# Fitting a helical minibinder to a DUF736 protein

The surface covered by this binder is a stretch of β-strands bordered by loops, on a bacterial DUF736 domain-containing protein. The strands offer aromatic and aliphatic side chains interspersed with glycines, while lysines and arginines supply positive charge. The 78-residue binder meets this surface with two helices.

Target sequence: MSTIIGTVRKNEDGSYRGNLKTLTVRAEIDIVPLDNPGPNGPHFRIFASTGFEAGAVWRKTSRTNGTPYLSFKLDAPELPQTLYGNMGRQPGQDDEDVLCLIWSRD

Starting binder sequence: SDFSNMSLSEIERELNKVMSENYKTPEQLFDIMEALDENGEEPDEETEKKLDELDEQNDEQHDIIQELMDLMAEMMSS

Folding the sequences together gives this model.
């Protein structure tokens, strides 16, 4: 069982680039900051390499240790339902700029 | 969160448990925040308490998931 459905790397401009990889999904994605995020709205948009907007990301700060992390929503016609999850540091490595998309199974 | 004495299978079981508990938390947070943004509203006191509860829950679950995934990666590399 795998709970990691993608990996992205932070660019100097604050965006992220990487890919989704599940059983049937293989897509390059860009996670792009919004210029004027609402107070409660998403802070990033997720685009596939085709330009299709596939989701959104918002910033969180851990109340337990103050560490920032991101939460994501993926919504596309290929998905049988909207996917939600958190983005966190890739296990087993120390690079703060590399994040994985963590999807929790029911 | 003291996982230092767990076997690989115990870690895997605990990870699955926390992930199952975390399944709905980001969705509930996102739904509330999107509704507020759509209406241009600040949360009232009741909604703020709900957001705080969900944030705390998601934060704890996320931290545990990260720790367990790190432990699994470390044990599998040996």
């Amino acid at each position: 069982m795998s709970t990691i459905i993608g990996t992205v790397r932070k660019n100097e401009d604050g965006s992220y680039r990487g890919n989704l990889k599940t059983l049937t999904v293989r897509a390059e994605i860009d996670i792009v900051p919004l210029d004027n995020p609402g107070p409660n709205g998403p802070h990033f948009r997720i685009f596939a390499s085709t330009g299709f907007e596939a989701g959104a990301v918002w910033r969180k700060t851990s109340r337990t240790n103050g560490t920032p992390y991101l939460s994501f929503k993926l919504d596309a016609p290929e998905l049988p339902q909207t996917l939600y999850g958190n983005m966190g540091r890739q296990p087993g490595q120390d690079d703060e700029d590399v994040l994985c998309l963590i999807w929790s199974r029911d | 969160s003291d996982f230092s004495n767990m076997s690989l299978s115990e870690i895997e079981r605990e990870l699955n448990k926390v992930m199952s508990e975390n399944y709905k938390t980001p969705e509930q947070l996102f739904d509330i925040m999107e509704a507020l943004d759509e209406n241009g509203e600040e949360p009232d006191e009741e909604t703020e308490k709900k957001l705080d509860e969900l944030d705390e829950q998601n934060d704890e679950q996320h931290d545990i998931i990260q720790e367990l995934m790190d432990l699994m990666a470390e044990m599998m590399s040996s």

All structures and outcomes here are computed rather than measured. In each round, a script edits the running best, and the variant replaces it only if predicted to be better.

## The end of helix 2 and the polar contacts

Round 1 makes the edit D70->N. Binder D70 forms a salt bridge with target R89 and a hydrogen bond to the backbone of target G92. Our model suggests that the edit does not affect recognition, so the starting design stays. N70 only grazes target Q90, P91 and G92, implying that the lost bonds contribute little, as is common where water competes for polar groups.

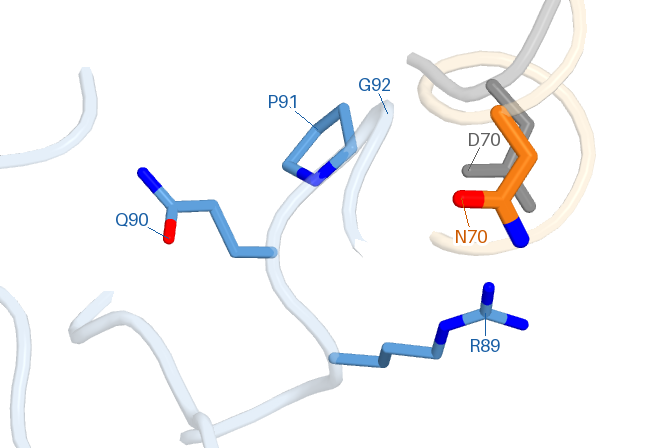
D70->N beside target R89, P91 and G92, with the old side chain gray, the new one orange and target residues blue. In every panel, a dashed line is a polar contact in that particular model; only those that persist from model to model count as bonds in the text.

Round 2 tries M69->L, at a methionine resting against target I4, P91 and I102. Predicted binding is unaffected, and M69 stays. Leucine keeps target P91 and I102 and exchanges I4 for G88, so another hydrophobic side chain seems able to do this job.

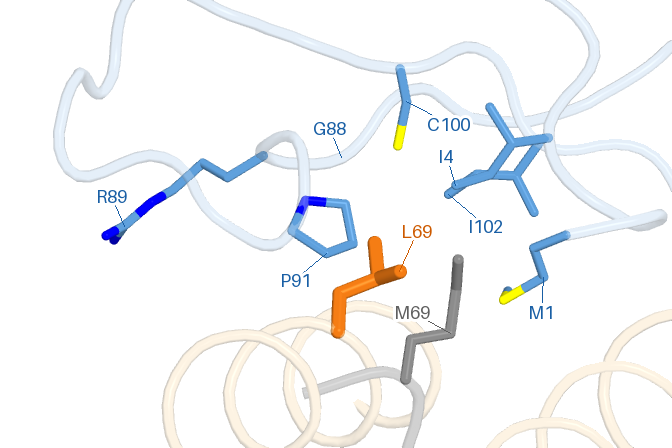
M69->L among target I4, G88, P91 and I102.

Round 3 combines S20->E/L36->I/N58->H. Binder S20 brushes target R105 and D106, binder L36 brushes target N40, and binder N58 hydrogen-bonds to target Y69 and N86. The computed outcome is a less stable complex, and the edits are dropped. The variant cannot be placed reliably on the target. Disrupting the bonds of N58 is a plausible cause, but the edits cannot be judged separately.

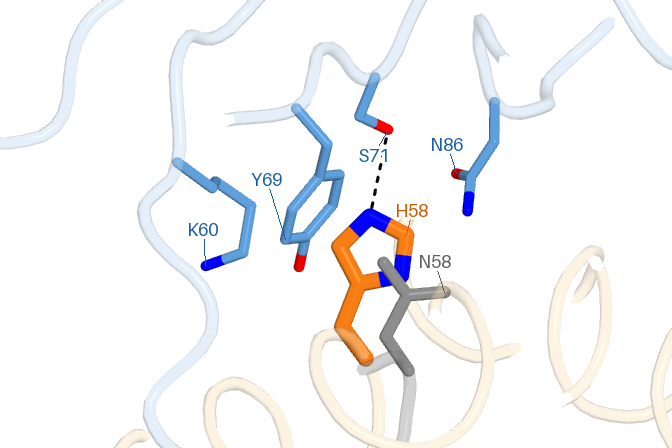
N58->H near target Y69, S71 and N86.

Round 4 makes D70->Y, again replacing the aspartate that bonds to target R89 and G92. Predicted binding rises, and Y70 joins the running best. The tyrosine lies against target R89 and P91. Since aspartate and asparagine fare alike, the gain probably comes from the broad ring covering nonpolar surface.

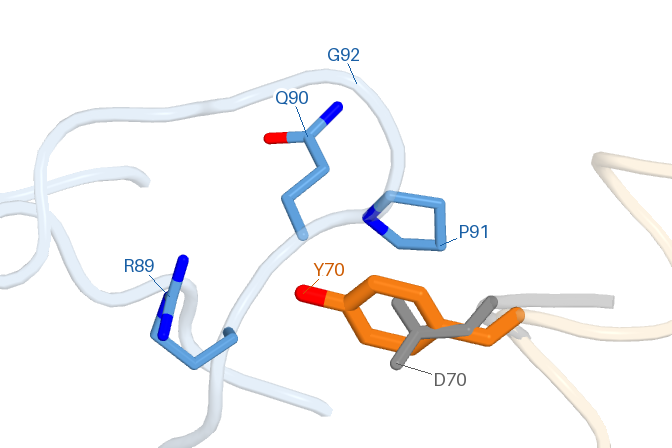
D70->Y beside target R89, P91 and G92.

## Helix 1 and the central strands

Round 5 tries L15->N, at a helix 1 leucine in only glancing contact with target S2. Our model suggests that this greatly hinders recognition, so L15 stays. No dependable complex emerges, and the contacts do not explain the loss. Leucine may support the binder's own fold, a role that polar, helix-disfavoring asparagine would fill poorly.

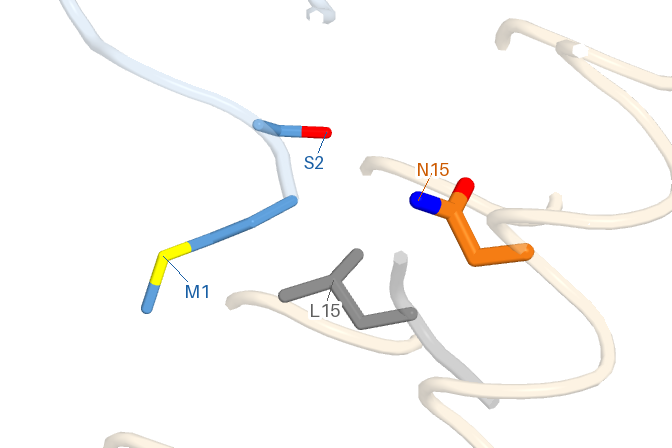
L15->N near target M1 and S2.

Round 6 makes H62->R, where the histidine sits against target Y69 and N86. Predicted binding suffers badly, and the edit is discarded. The model finds no convincing arrangement of the partners. A long, charged arginine may be hard to fit where a compact ring lay.

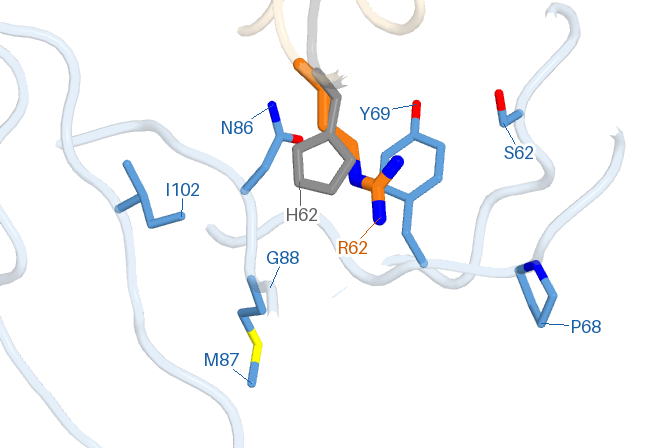
H62->R near target Y69, N86 and M87.

Round 7 introduces P26->N, at a proline touching target Y84. The computed outcome is a far more stable complex, and N26 is carried forward. Asparagine also touches Y84, but new contacts appear along the helix: binder L15 meets target T3, binder M19 meets target W103, and binder N16 hydrogen-bonds to target R105. Proline lacks the backbone NH used in helical hydrogen bonding, so a small replacement may let helix 1 settle better.

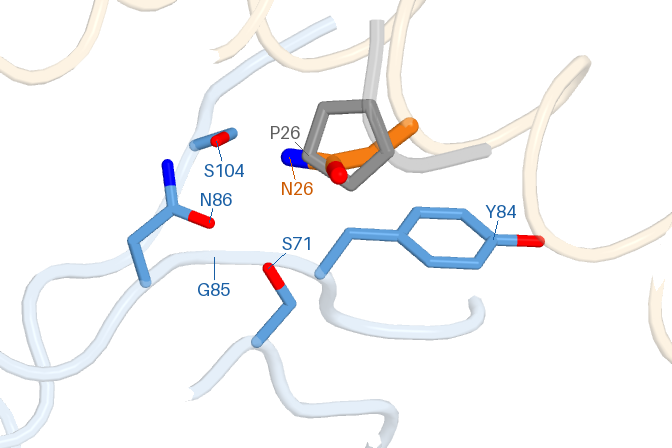
P26->N beside target S71, Y84 and N86.

Round 8 tests Q66->L. The glutamine lies against target G88 and I102 and hydrogen-bonds to the backbone of target R89. Predicted binding falls far below the running best, which keeps Q66. Leucine retains only I102, although binder Y70 picks up a bond to the R89 backbone. A branched side chain may be less able than a longer, flexible one to reach the flat surface at G88.

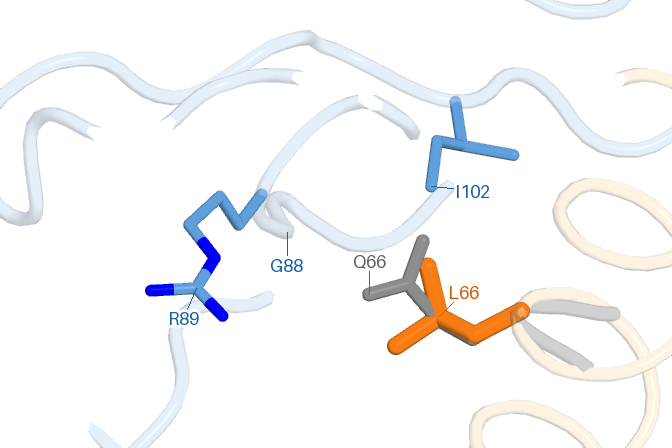
Q66->L near target G88, R89 and I102.

Round 9 makes M69->K, with the methionine now nestled among target T3, I4, P91 and I102. Our model suggests severely hindered recognition, and the edit is dropped. No binding geometry can be assigned with confidence. Given that leucine is tolerated, the likely cost is placing a charge in a hydrophobic patch.

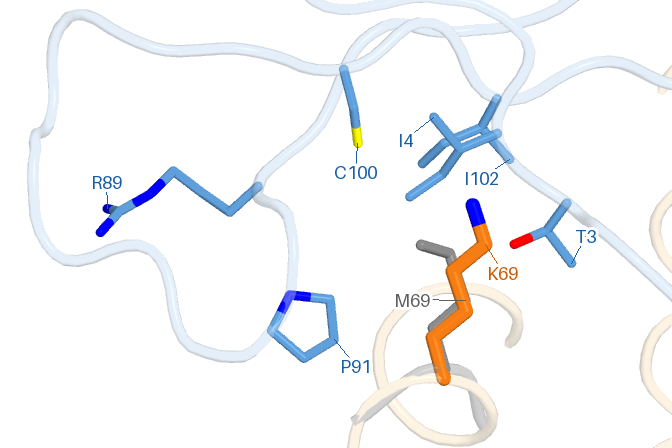
M69->K, laid onto the earlier design's pose, among target T3, I4, P91 and I102.

## The target's C-terminal tail and neighboring strands

Round 10 tries S20->Y. The serine's backbone hydrogen-bonds to that of target R105. Predicted binding is about the same, so S20 stays. Tyrosine leans on target D106, while nearby contacts shift: binder N22 gains a bond to target N86 as binder N16 loses its bond to target R105. The gains and losses may cancel.

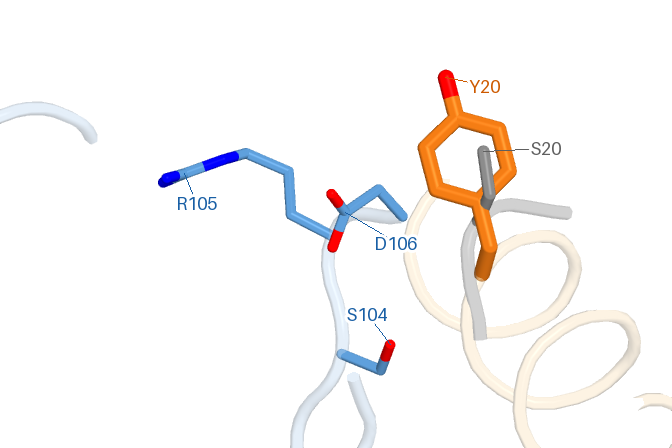
S20->Y beside target S104, R105 and D106.

Round 11 makes N26->Y, at the asparagine resting on target Y84. The modelled complex is strongly destabilized, and N26 is retained. Tyrosine adds hydrogen bonds to target S71, N86 and the G85 backbone, yet binder M19 loses target W103 and R105, and binder E27 loses target Y84. The bulky ring probably wins its local contacts by displacing the rest of the helix.

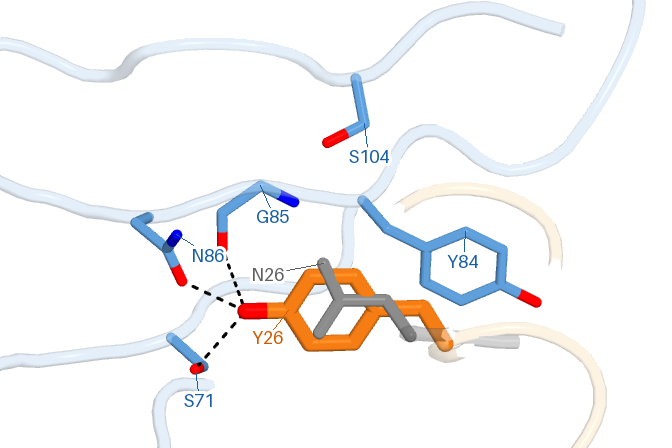
N26->Y among target S71, Y84, G85 and N86.

Round 12 tests M19->L. The methionine touches target T3, W103, S104 and R105 and shares a backbone hydrogen bond with R105. Predicted binding goes up, and L19 enters the running best. Leucine itself touches only target S104, but binder N26 now bonds to target N86 and binder I65 reaches target I102. The shorter, helix-favoring side chain may help both helices seat.

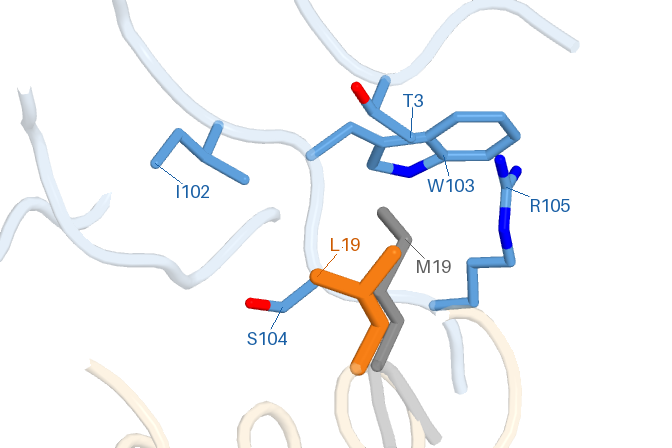
M19->L near target T3, W103, S104 and R105.

Round 13 makes K24->R, at a lysine that scarcely reaches target D106. Our model suggests no effect on recognition, and K24 stays. Arginine makes the same marginal contact, as might be expected when a charge is conserved at the rim.

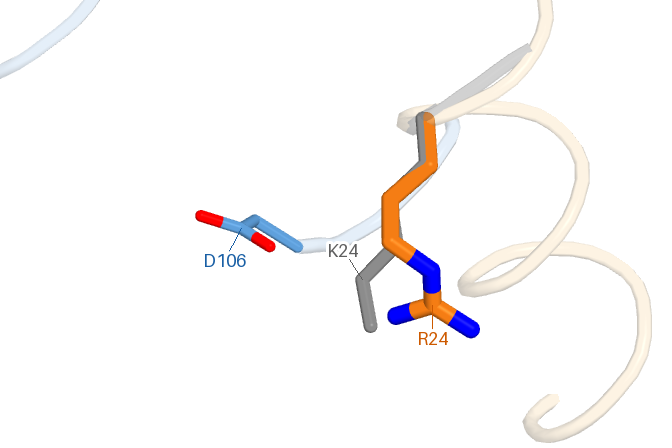
K24->R near target D106.

## The aromatic surface and its rim

Round 14 tries H62->F, replacing the ring that meets target Y69 and N86. Predicted binding suffers greatly, so histidine remains. Phenylalanine keeps these partners and adds target M87 and I102, but binder N26 loses its bond to target N86, and binder L36 and D37 lose target N40 and G41. Together with the arginine result, this suggests a site suited to a small ring that is also polar.

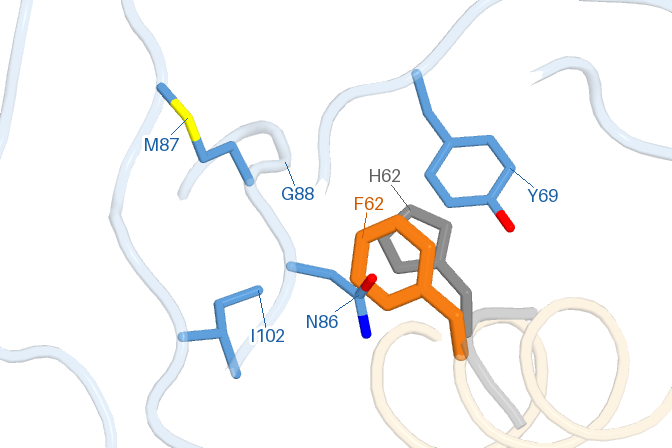
H62->F among target Y69, N86, M87 and I102.

Round 15 makes N16->A, at an asparagine hydrogen-bonded to target R105. The computed stability of the complex is essentially unchanged, and N16 stays. Alanine has no persistent target contact. Either the bond is worth little or alanine's preference for helices offsets its loss.

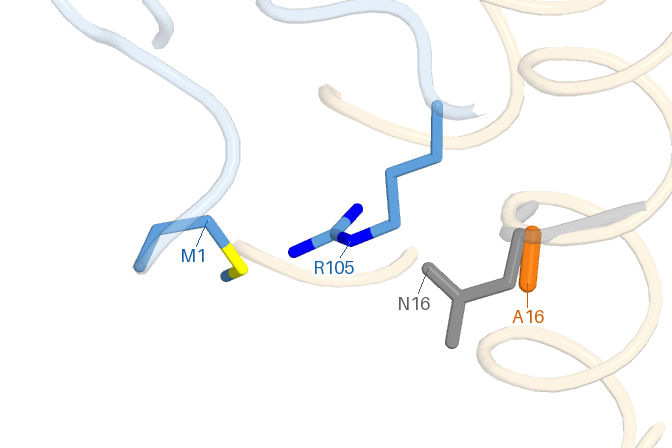
N16->A near target M1 and R105.

Round 16 combines F30->I/M33->K/Q66->M. Binder F30 covers target W58, S71, F72, K73 and Y84, and binder M33 also touches W58. Binder Q66 rests on target G88 and bonds to the R89 backbone. Predicted binding rises above the running best, and all three edits are kept.

Isoleucine preserves contact with target W58, K73 and Y84, lysine turns to target N40, and methionine holds target G88 without the backbone bond. Elsewhere, binder H62 and D63 gain hydrogen bonds to target N86 and N65, respectively. No single edit can be credited, but the glutamine's bond appears dispensable in this setting.

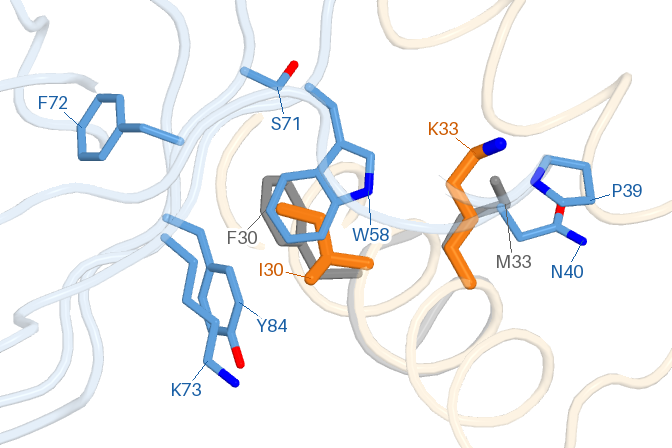
F30->I/M33->K near target N40, W58, K73 and Y84.

Round 17 tests Y23->K. The tyrosine hydrogen-bonds to target Q81 and the T82 backbone and lies against target Y84, S104, R105 and D106. Our model suggests that recognition is about the same, so Y23 stays. Lysine keeps only S104, and binder S20 gains a backbone hydrogen bond to that residue. The contacts do not explain why so much can be lost at so little cost.

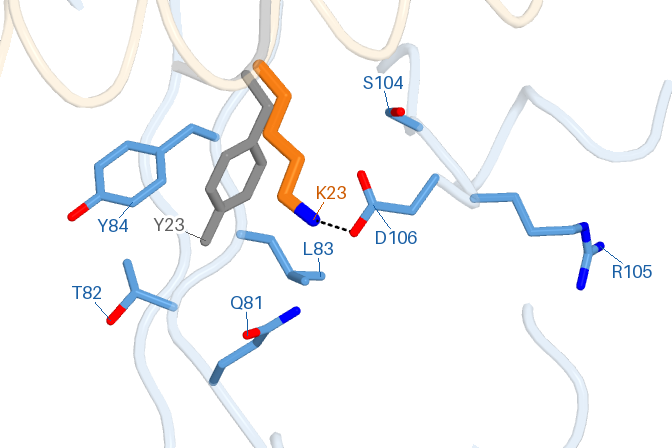
Y23->K among target Q81, T82, Y84 and S104.

## The interface as a whole

The best design overall comes from round 16. It carries M19->L/P26->N/F30->I/M33->K/Q66->M/D70->Y, has a confidently modelled interface, and is predicted to bind far better than the starting design.

Final binder sequence: SDFSNMSLSEIERELNKVLSENYKTNEQLIDIKEALDENGEEPDEETEKKLDELDEQNDEQHDIIMELMYLMAEMMSS

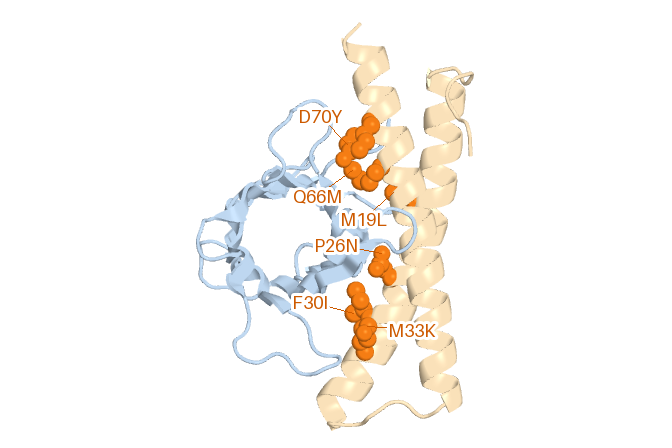
The final complex, with the target pale blue, the binder pale orange and side chains that differ from the start as orange spheres.

On helix 1, the predictions favor a small polar residue at position 26, where asparagine bonds to target S71 and N86 and far outperforms proline or tyrosine. They also favor leucine at 19, against target S104, and leucine over asparagine at 15. A hydrophobic residue at 30 covers target W58 and Y84, though isoleucine is tested only in combination. Binder positions 16, 20, 23 and 24 tolerate the single edits tried.

On helix 2, the predictions favor histidine at 62 beside target Y69 and N86, methionine or leucine at 69 against target P91 and I102, and tyrosine at 70 over P91. Position 66 seems to need a long, flexible side chain that reaches target G88. Binder E34, D55 and D59 pair with target K73, K60 and R63, respectively, but the value of these salt bridges is untested.

The changes to avoid on this helix, by the same predictions, are lysine at 69, arginine or phenylalanine at 62, and leucine at 66. Throughout, the modelled target appears to reward side chains that let both helices sit well, even when a bulkier choice would make more contacts of its own.